Client: The target is an HTH merR-type domain-containing protein from Oscillatoriaceae, possibly just one domain of it: MVCTEIDYYSIEKVAEMLGVSERTLRRYAAILQKKLGREFDRKKGEPGYTPDAIAALKKFCELRKCKMPIERCAEYLRVNGF

The starting nanobody is: QVQLQESGGGLVQAGGSLRLSCAASGTDLKDNRNGWYRQAPGKERELVAGIGRRGYTFYADSVKSRFTISRDNAKNTVYLQMNSLKPEDTAVYYCAAREYSPFGVYYWGQGTQVTVSS

The predicted pose of the binder on its target:
């Protein structure tokens, strides 16, 4: 019998991977959770981020580096995908 | 050598329905984030519907309640049921699968034309 396993990356590791502080990462994740809901692939109490959540966060960070206003980044991802 | 093959496109009258299929080889779709995208002439490609690895679905506002994405894991195929079609739904529809990894790549089908006449 094979069970589906969800891979989680710690918040610390993801912040390192994306080059942001953990505080910044949590801020971006909160914005994405509110705008994308379940598309963000994050549930309360999970030990970290799944690959799908990281993909959204990575794209969010890229948009921020390109100077997109923070209030527009989540809507951009909702419309264009990630 | 992942391959995605769309089918089910065509010409349909407004108000009608179509069902698109996307059969995959070289990867298991249940292990990927799957989606349907569309691109109309002169417009950017946009997300239409998706299904995440954990099975939840999400939709563009313009198609909510009219379109339904589903996946048949036994057939390794993802579907898009399109009801109440409108002329503005006319586009080339693409199937996509994203690898389950933090920096996974997307695989894309070649696209299938959907044309909705008034």
């Amino acid at each position: 019998m094979v069970c589906t396993e969800i891979d989680y990356y710690s918040i610390e590791k993801v912040a390192e991977m994306l080059g942001v502080s953990e505080r910044t990462l949590r801020r971006y994740a909160a914005i994405l959770q509110k705008k994308l809901g379940r598309e963000f692939d994050r549930k309360k109490g999970e030990p970290g981020y799944t690959p799908d959540a990281i993909a959204a966060l990575k794209k969010f960070c890229e948009l921020r580096k390109c100077k997109m206003p923070i209030e527009r980044c989540a809507e951009y991802l909702r419309v264009n995908g990630f | 050598q992942v391959q995605l093959q769309e089918s089910g496109g065509g010409l349909v009258q407004a108000g009608g329905s179509l069902r698109l299929s996307c059969a995959a080889s070289g990867t298991d779709l249940k292990d990927n984030r799957n989606g349907w995208y569309r691109q109309a002439p002169g417009k950017e490609r946009e997300l239409v519907a998706g299904i995440g690895r954990r099975g939840y679905t999400f939709y563009a506002d313009s198609v909510k309640s009219r379109f339904t994405i589903s996946r048949d894991n036994a057939k390794n195929t993802v579907y898009l049921q399109m009801n109440s079609l409108k002329p503005e739904d006319t586009a080339v529809y693409y199937c996509a699968a994203r690898e389950y990894s933090p920096f996974g790549v997307y695989y894309w089908g070649q696209g299938t034309q959907v044309t909705v006449s008034s």

Where does it sit?

Consultant: On helices and loops that include the target's acidic Glu39, Asp41, Glu46 and Asp52 and its hydrophobic Met17, Leu18, Pro51 and Phe82. Numbering is sequential along each chain, not by an antibody scheme. Every structure and outcome here is a computed prediction, not a measurement.

Client: What about Tyr56Lys with Pro102Asp?

Consultant: Tyr56 in CDR2 lies against the target's Arg38 and Glu39, and Pro102 in CDR3 against its Tyr9, Met17, Pro51 and Ile54. The candidate ranks lower, with no reliable pose. Burying aspartate in a hydrophobic patch may be costly, though either substitution could be responsible.

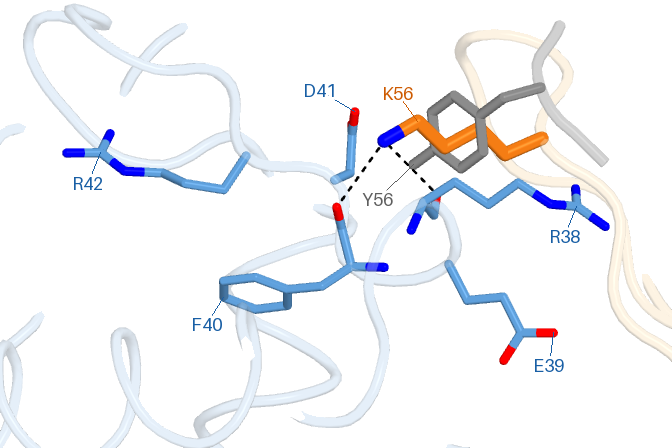
Tyr56Lys near the target's Arg38 and Glu39, with the old side chain gray, the new one orange and target residues blue. Here and below, any dashes link polar atoms that lie close in one sampled model; only those that persist from model to model count as bonds in the text.

Client: And Arg54Tyr with Phe58His?

Consultant: Both are in CDR2. Arg54 forms salt bridges with the target's Asp41 and Glu46, while Phe58 rests on its Glu39. Predicted binding is much weaker, and the placement is uncertain. Tyrosine cannot supply those salt bridges, a plausible contributor.

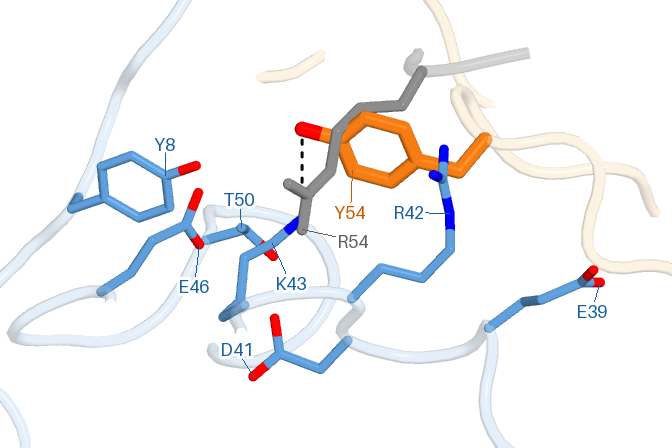
Arg54Tyr near the target's Asp41, Lys43 and Glu46.

Client: How does Phe58Tyr with Phe103Tyr fare?

Consultant: Phe58 touches the target's Glu39, and Phe103 in CDR3 its Met17, Leu18 and Lys58. The pair is computed to be unfavorable and yields no dependable structure. Each ring gains only a hydroxyl, so at least one may sit where polarity fits poorly.

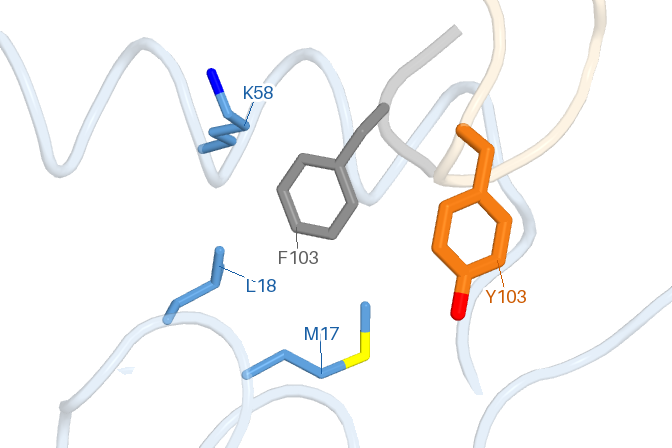
Phe103Tyr laid onto the earlier pose, beside the target's Met17, Leu18 and Lys58.

Client: What does Asp28Asn do?

Consultant: Asp28 in CDR1 has no steady target contact. The ranking is essentially unchanged, so the baseline stays. Asparagine makes no lasting contact either, suggesting this charge matters little.

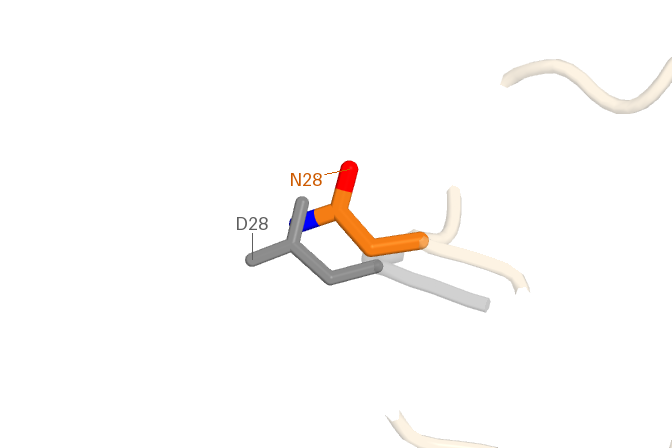
Asp28Asn, with no target residue close enough to draw.

Client: And Tyr100Ile with Tyr106Ala?

Consultant: In CDR3, Tyr100 leans on the target's Asp7 and Pro51, while Tyr106 touches its Phe82 and hydrogen-bonds to that backbone. The candidate is predicted to destabilize the complex greatly, leaving the pose unresolved. Removing two aromatic rings probably sacrifices too much contact surface.

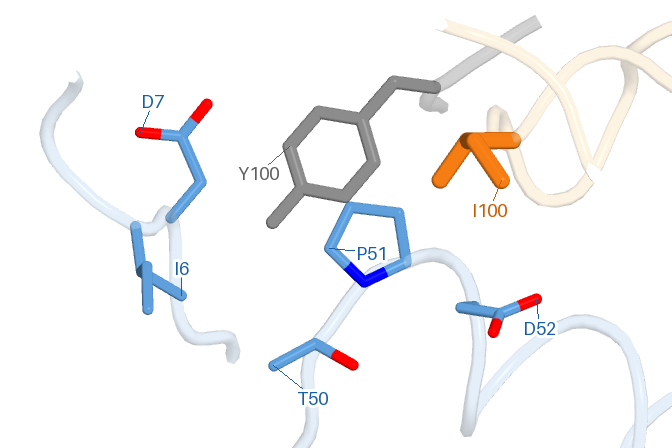
Tyr100Ile near the target's Asp7 and Pro51.

Client: What about Arg53Lys?

Consultant: Arg53 in CDR2 hydrogen-bonds to the backbone of the target's Glu5. Lysine ranks lower, without a trustworthy pose. The charge is preserved, so arginine's reach and multiple hydrogen-bond donors probably matter.

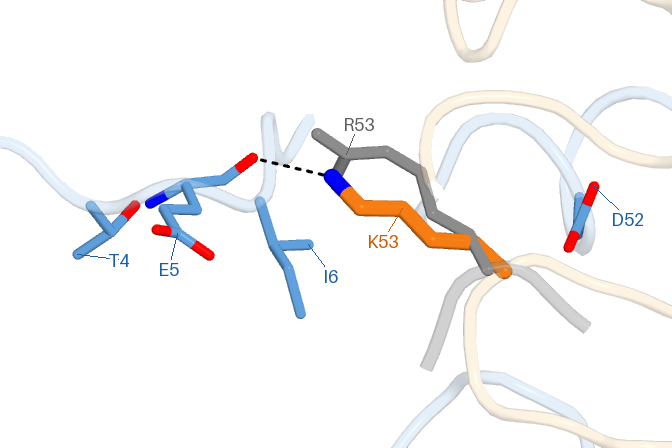
Arg53Lys near the target's Glu5.

Client: And Val105Glu?

Consultant: Val105 in CDR3 makes no consistent target contact. Predicted binding is about the same, and the baseline remains. Glutamate finds no partner either, which may explain the tolerance.

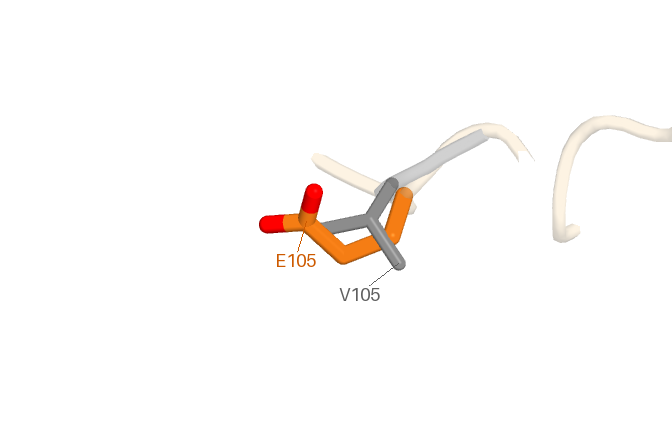
Val105Glu, with no target residue within drawing range.

Client: How about Gly52Thr?

Consultant: The nanobody's Gly52, in CDR2, only grazes the target's Asp52. The substitution is computed to be strongly favorable and becomes the baseline. Threonine merely brushes the target's Arg38, Glu39 and Asp41. However, the nanobody's Arg33 gains a hydrogen bond to the target's Glu39 backbone, and its Arg98 a salt bridge with the target's Asp52. Threonine may restrict a flexible loop and help position its neighbors.

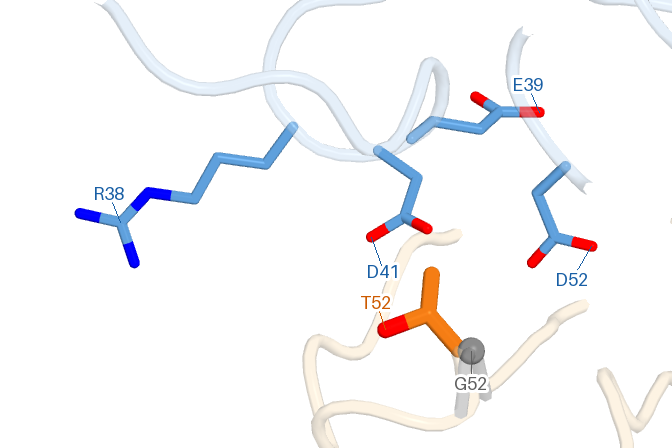
Gly52Thr near the target's Arg38, Glu39, Asp41 and Asp52.

Client: What happens with Gly104Ala and Tyr106Trp?

Consultant: Both are in CDR3, where Gly104 has no steady contact and Tyr106 lies against the target's Phe82. The candidate ranks higher, and both substitutions carry forward. Trp106 keeps that contact and Ala104 adds none, while the nanobody's Arg33 loses its salt bridge with the target's Glu39. A broader ring or a stiffer loop could explain the gain.

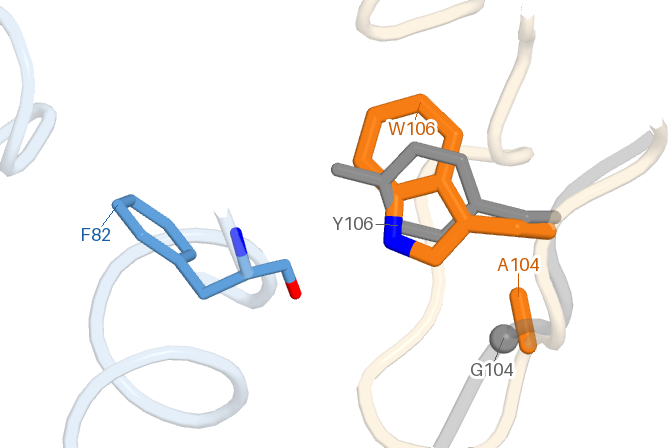
Tyr106Trp and Gly104Ala, with the target's Phe82.

Client: And Arg33Tyr with Arg54Lys?

Consultant: Arg33 in CDR1 now pairs with the target's Asp52, touches its Phe82 and bonds to its Glu39 backbone. Arg54 bridges the target's Asp41 and Glu46. Predicted binding is far weaker, with no settled pose. Tyrosine removes a charge and lysine offers fewer hydrogen bonds, so both could contribute.

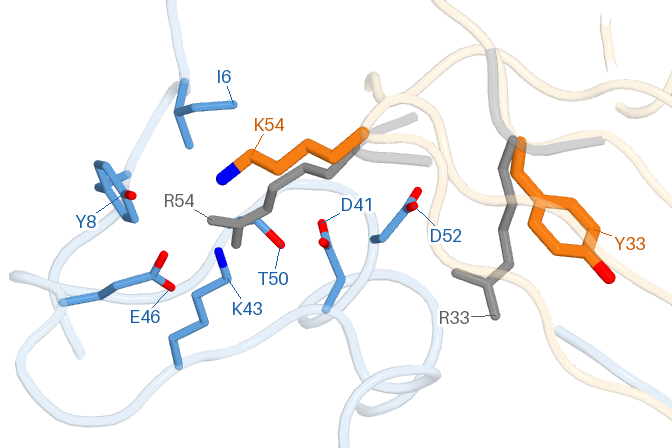
Arg54Lys and Arg33Tyr laid onto the earlier pose, near the target's Asp41, Glu46 and Asp52.

Client: What about Arg54Glu with Tyr56Phe?

Consultant: Arg54 holds those two salt bridges but sits near the target's positive Lys43, and Tyr56 touches the target's Arg38. The pair is computed to be unfavorable. Glu54 pairs with Lys43 but faces Asp41's like charge, while Phe56 contacts Arg38 and Glu39. Trading two salt bridges for one plus a repulsion is the likelier cause.

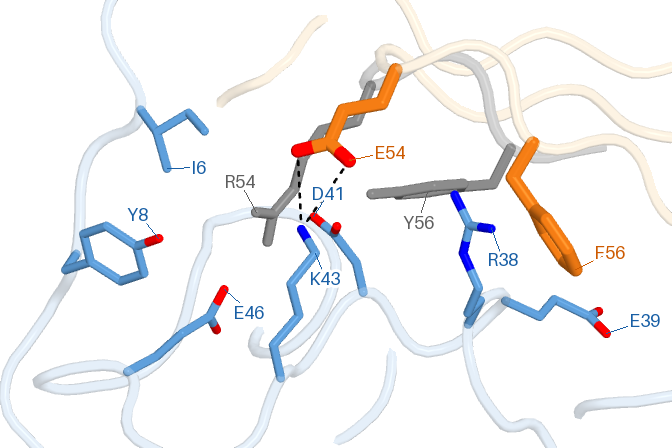
Arg54Glu and Tyr56Phe near the target's Arg38, Glu39, Asp41, Lys43 and Glu46.

Client: And Arg33Pro with Phe58Lys?

Consultant: Arg33 engages the target's Glu39, Asp52 and Phe82, and Phe58 also touches Glu39. The candidate ranks much lower and cannot be placed reliably. Proline removes a charge and may distort the loop, while lysine gives up a flat packing surface.

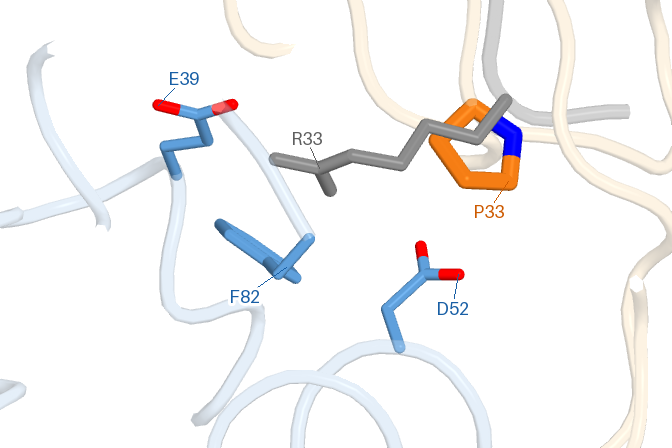
Arg33Pro near the target's Glu39, Asp52 and Phe82.

Client: How does Ser101Tyr with Val105Glu fare?

Consultant: Ser101 in CDR3 skims the target's Pro51, and Val105 has no steady contact. Together the substitutions are predicted to stabilize the complex, giving a new baseline. Neither new side chain adds a firm contact, but the nanobody's Tyr100 now touches the target's Ile6 and hydrogen-bonds to its Asp41, which Arg54 also packs against. Val105Glu alone is neutral on the starting design, hinting that Tyr101 helps indirectly, though it is untested alone.

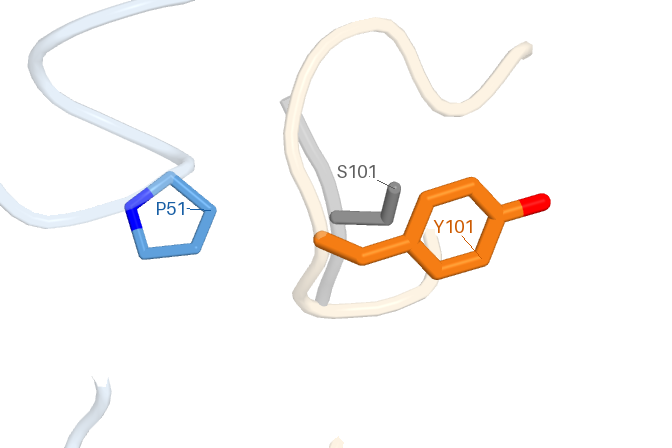
Ser101Tyr beside the target's Pro51.

Client: What about Arg53Glu with Tyr100Phe?

Consultant: Arg53 bonds to the target's Glu5 backbone. Tyr100 touches the target's Ile6, Thr50, Pro51 and Asp52, and hydrogen-bonds to its Asp41. Predicted binding is much weaker. Glu53 sits near the negative Asp41, and Phe100 retains only Thr50 and Pro51. Repulsion and the missing hydroxyl probably both hurt.

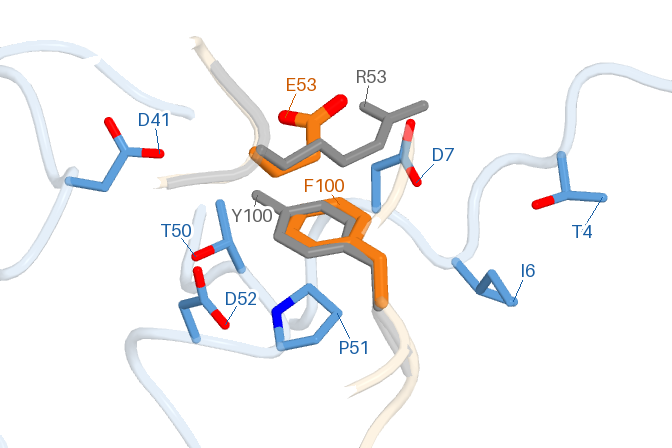
Tyr100Phe and Arg53Glu near the target's Ile6, Asp41, Thr50 and Pro51.

Client: And Arg98Lys with Pro102Asn?

Consultant: Arg98 in CDR3 pairs with the target's Asp52 and bonds to its Phe82 backbone, while Pro102 occupies the patch around the target's Met17. The pair is computed to be highly unfavorable. Lys98 keeps the backbone bond but loses the salt bridge, and Asn102 touches only the target's Tyr9. CDR2 also loses hydrogen bonds, suggesting the disruption spreads.

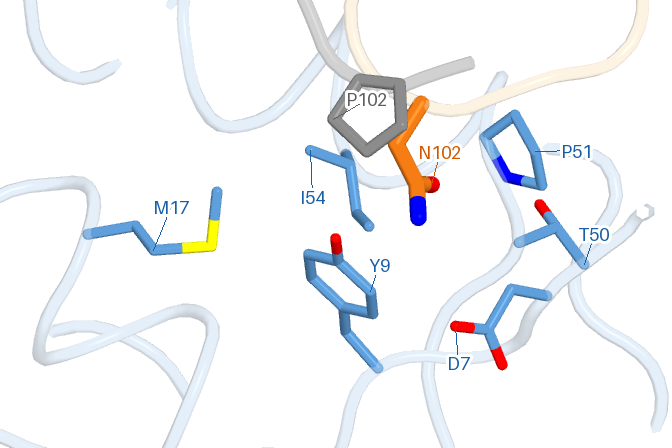
Pro102Asn near the target's Tyr9, Met17, Pro51 and Ile54.

Client: What does Arg98Leu do?

Consultant: It replaces the arginine linking the target's Asp52 and Phe82 backbone. The candidate ranks far lower, with no credible pose. Leucine's side chain can make neither bond, supporting the inference that this position needs arginine's reach and polar tip.

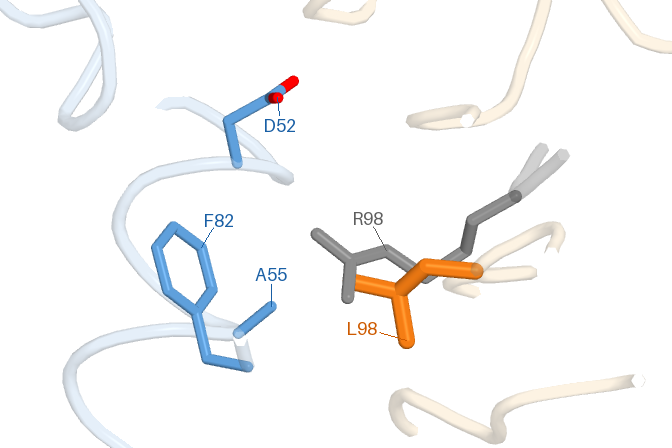
Arg98Leu near the target's Asp52, Ala55 and Phe82.

Client: Which design is best overall?

Consultant: The one carrying Gly52Thr, Ser101Tyr, Gly104Ala, Val105Glu and Tyr106Trp. It ranks far higher than the start, with a confidently predicted interface: QVQLQESGGGLVQAGGSLRLSCAASGTDLKDNRNGWYRQAPGKERELVAGITRRGYTFYADSVKSRFTISRDNAKNTVYLQMNSLKPEDTAVYYCAAREYYPFAEWYWGQGTQVTVSS

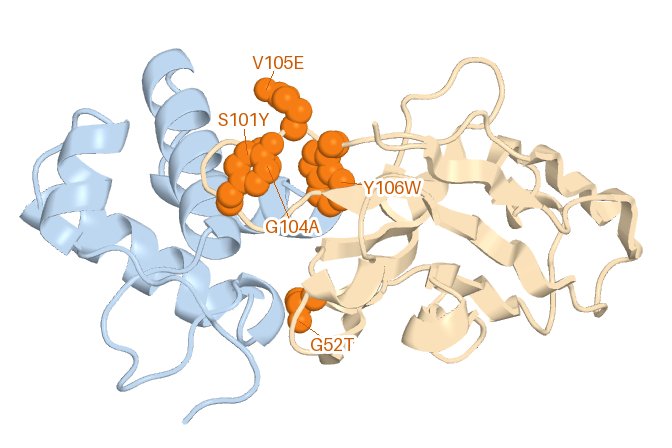
The final complex, with the target pale blue, the nanobody pale orange and side chains differing from the start as orange spheres.

Client: So what does this target want?

Consultant: The predictions favor nanobody arginines at 33 and 98 for the target's Asp52, at 54 for its Asp41 and Glu46, and at 53 for its Glu5 backbone. They favor nonpolar Pro102 and Phe103 on the patch around the target's Met17, and Tyr100 reaching its Asp41. Aromatic rings suit nanobody positions 56 and 58, by the target's Arg38 and Glu39, and 106, by its Phe82. The nanobody's framework Asp61 also pairs with the target's Arg78, though that is untested.

Thr52 gives the clearest gain, apparently by supporting other contacts, and Tyr101 and Ala104 may act similarly. The predictions argue against acids at 53 and 54, polar replacements at 102 and 103, and treating lysine as interchangeable with arginine. Much of this rests on paired substitutions, with only Thr52, Arg53 and Arg98 shown to matter individually.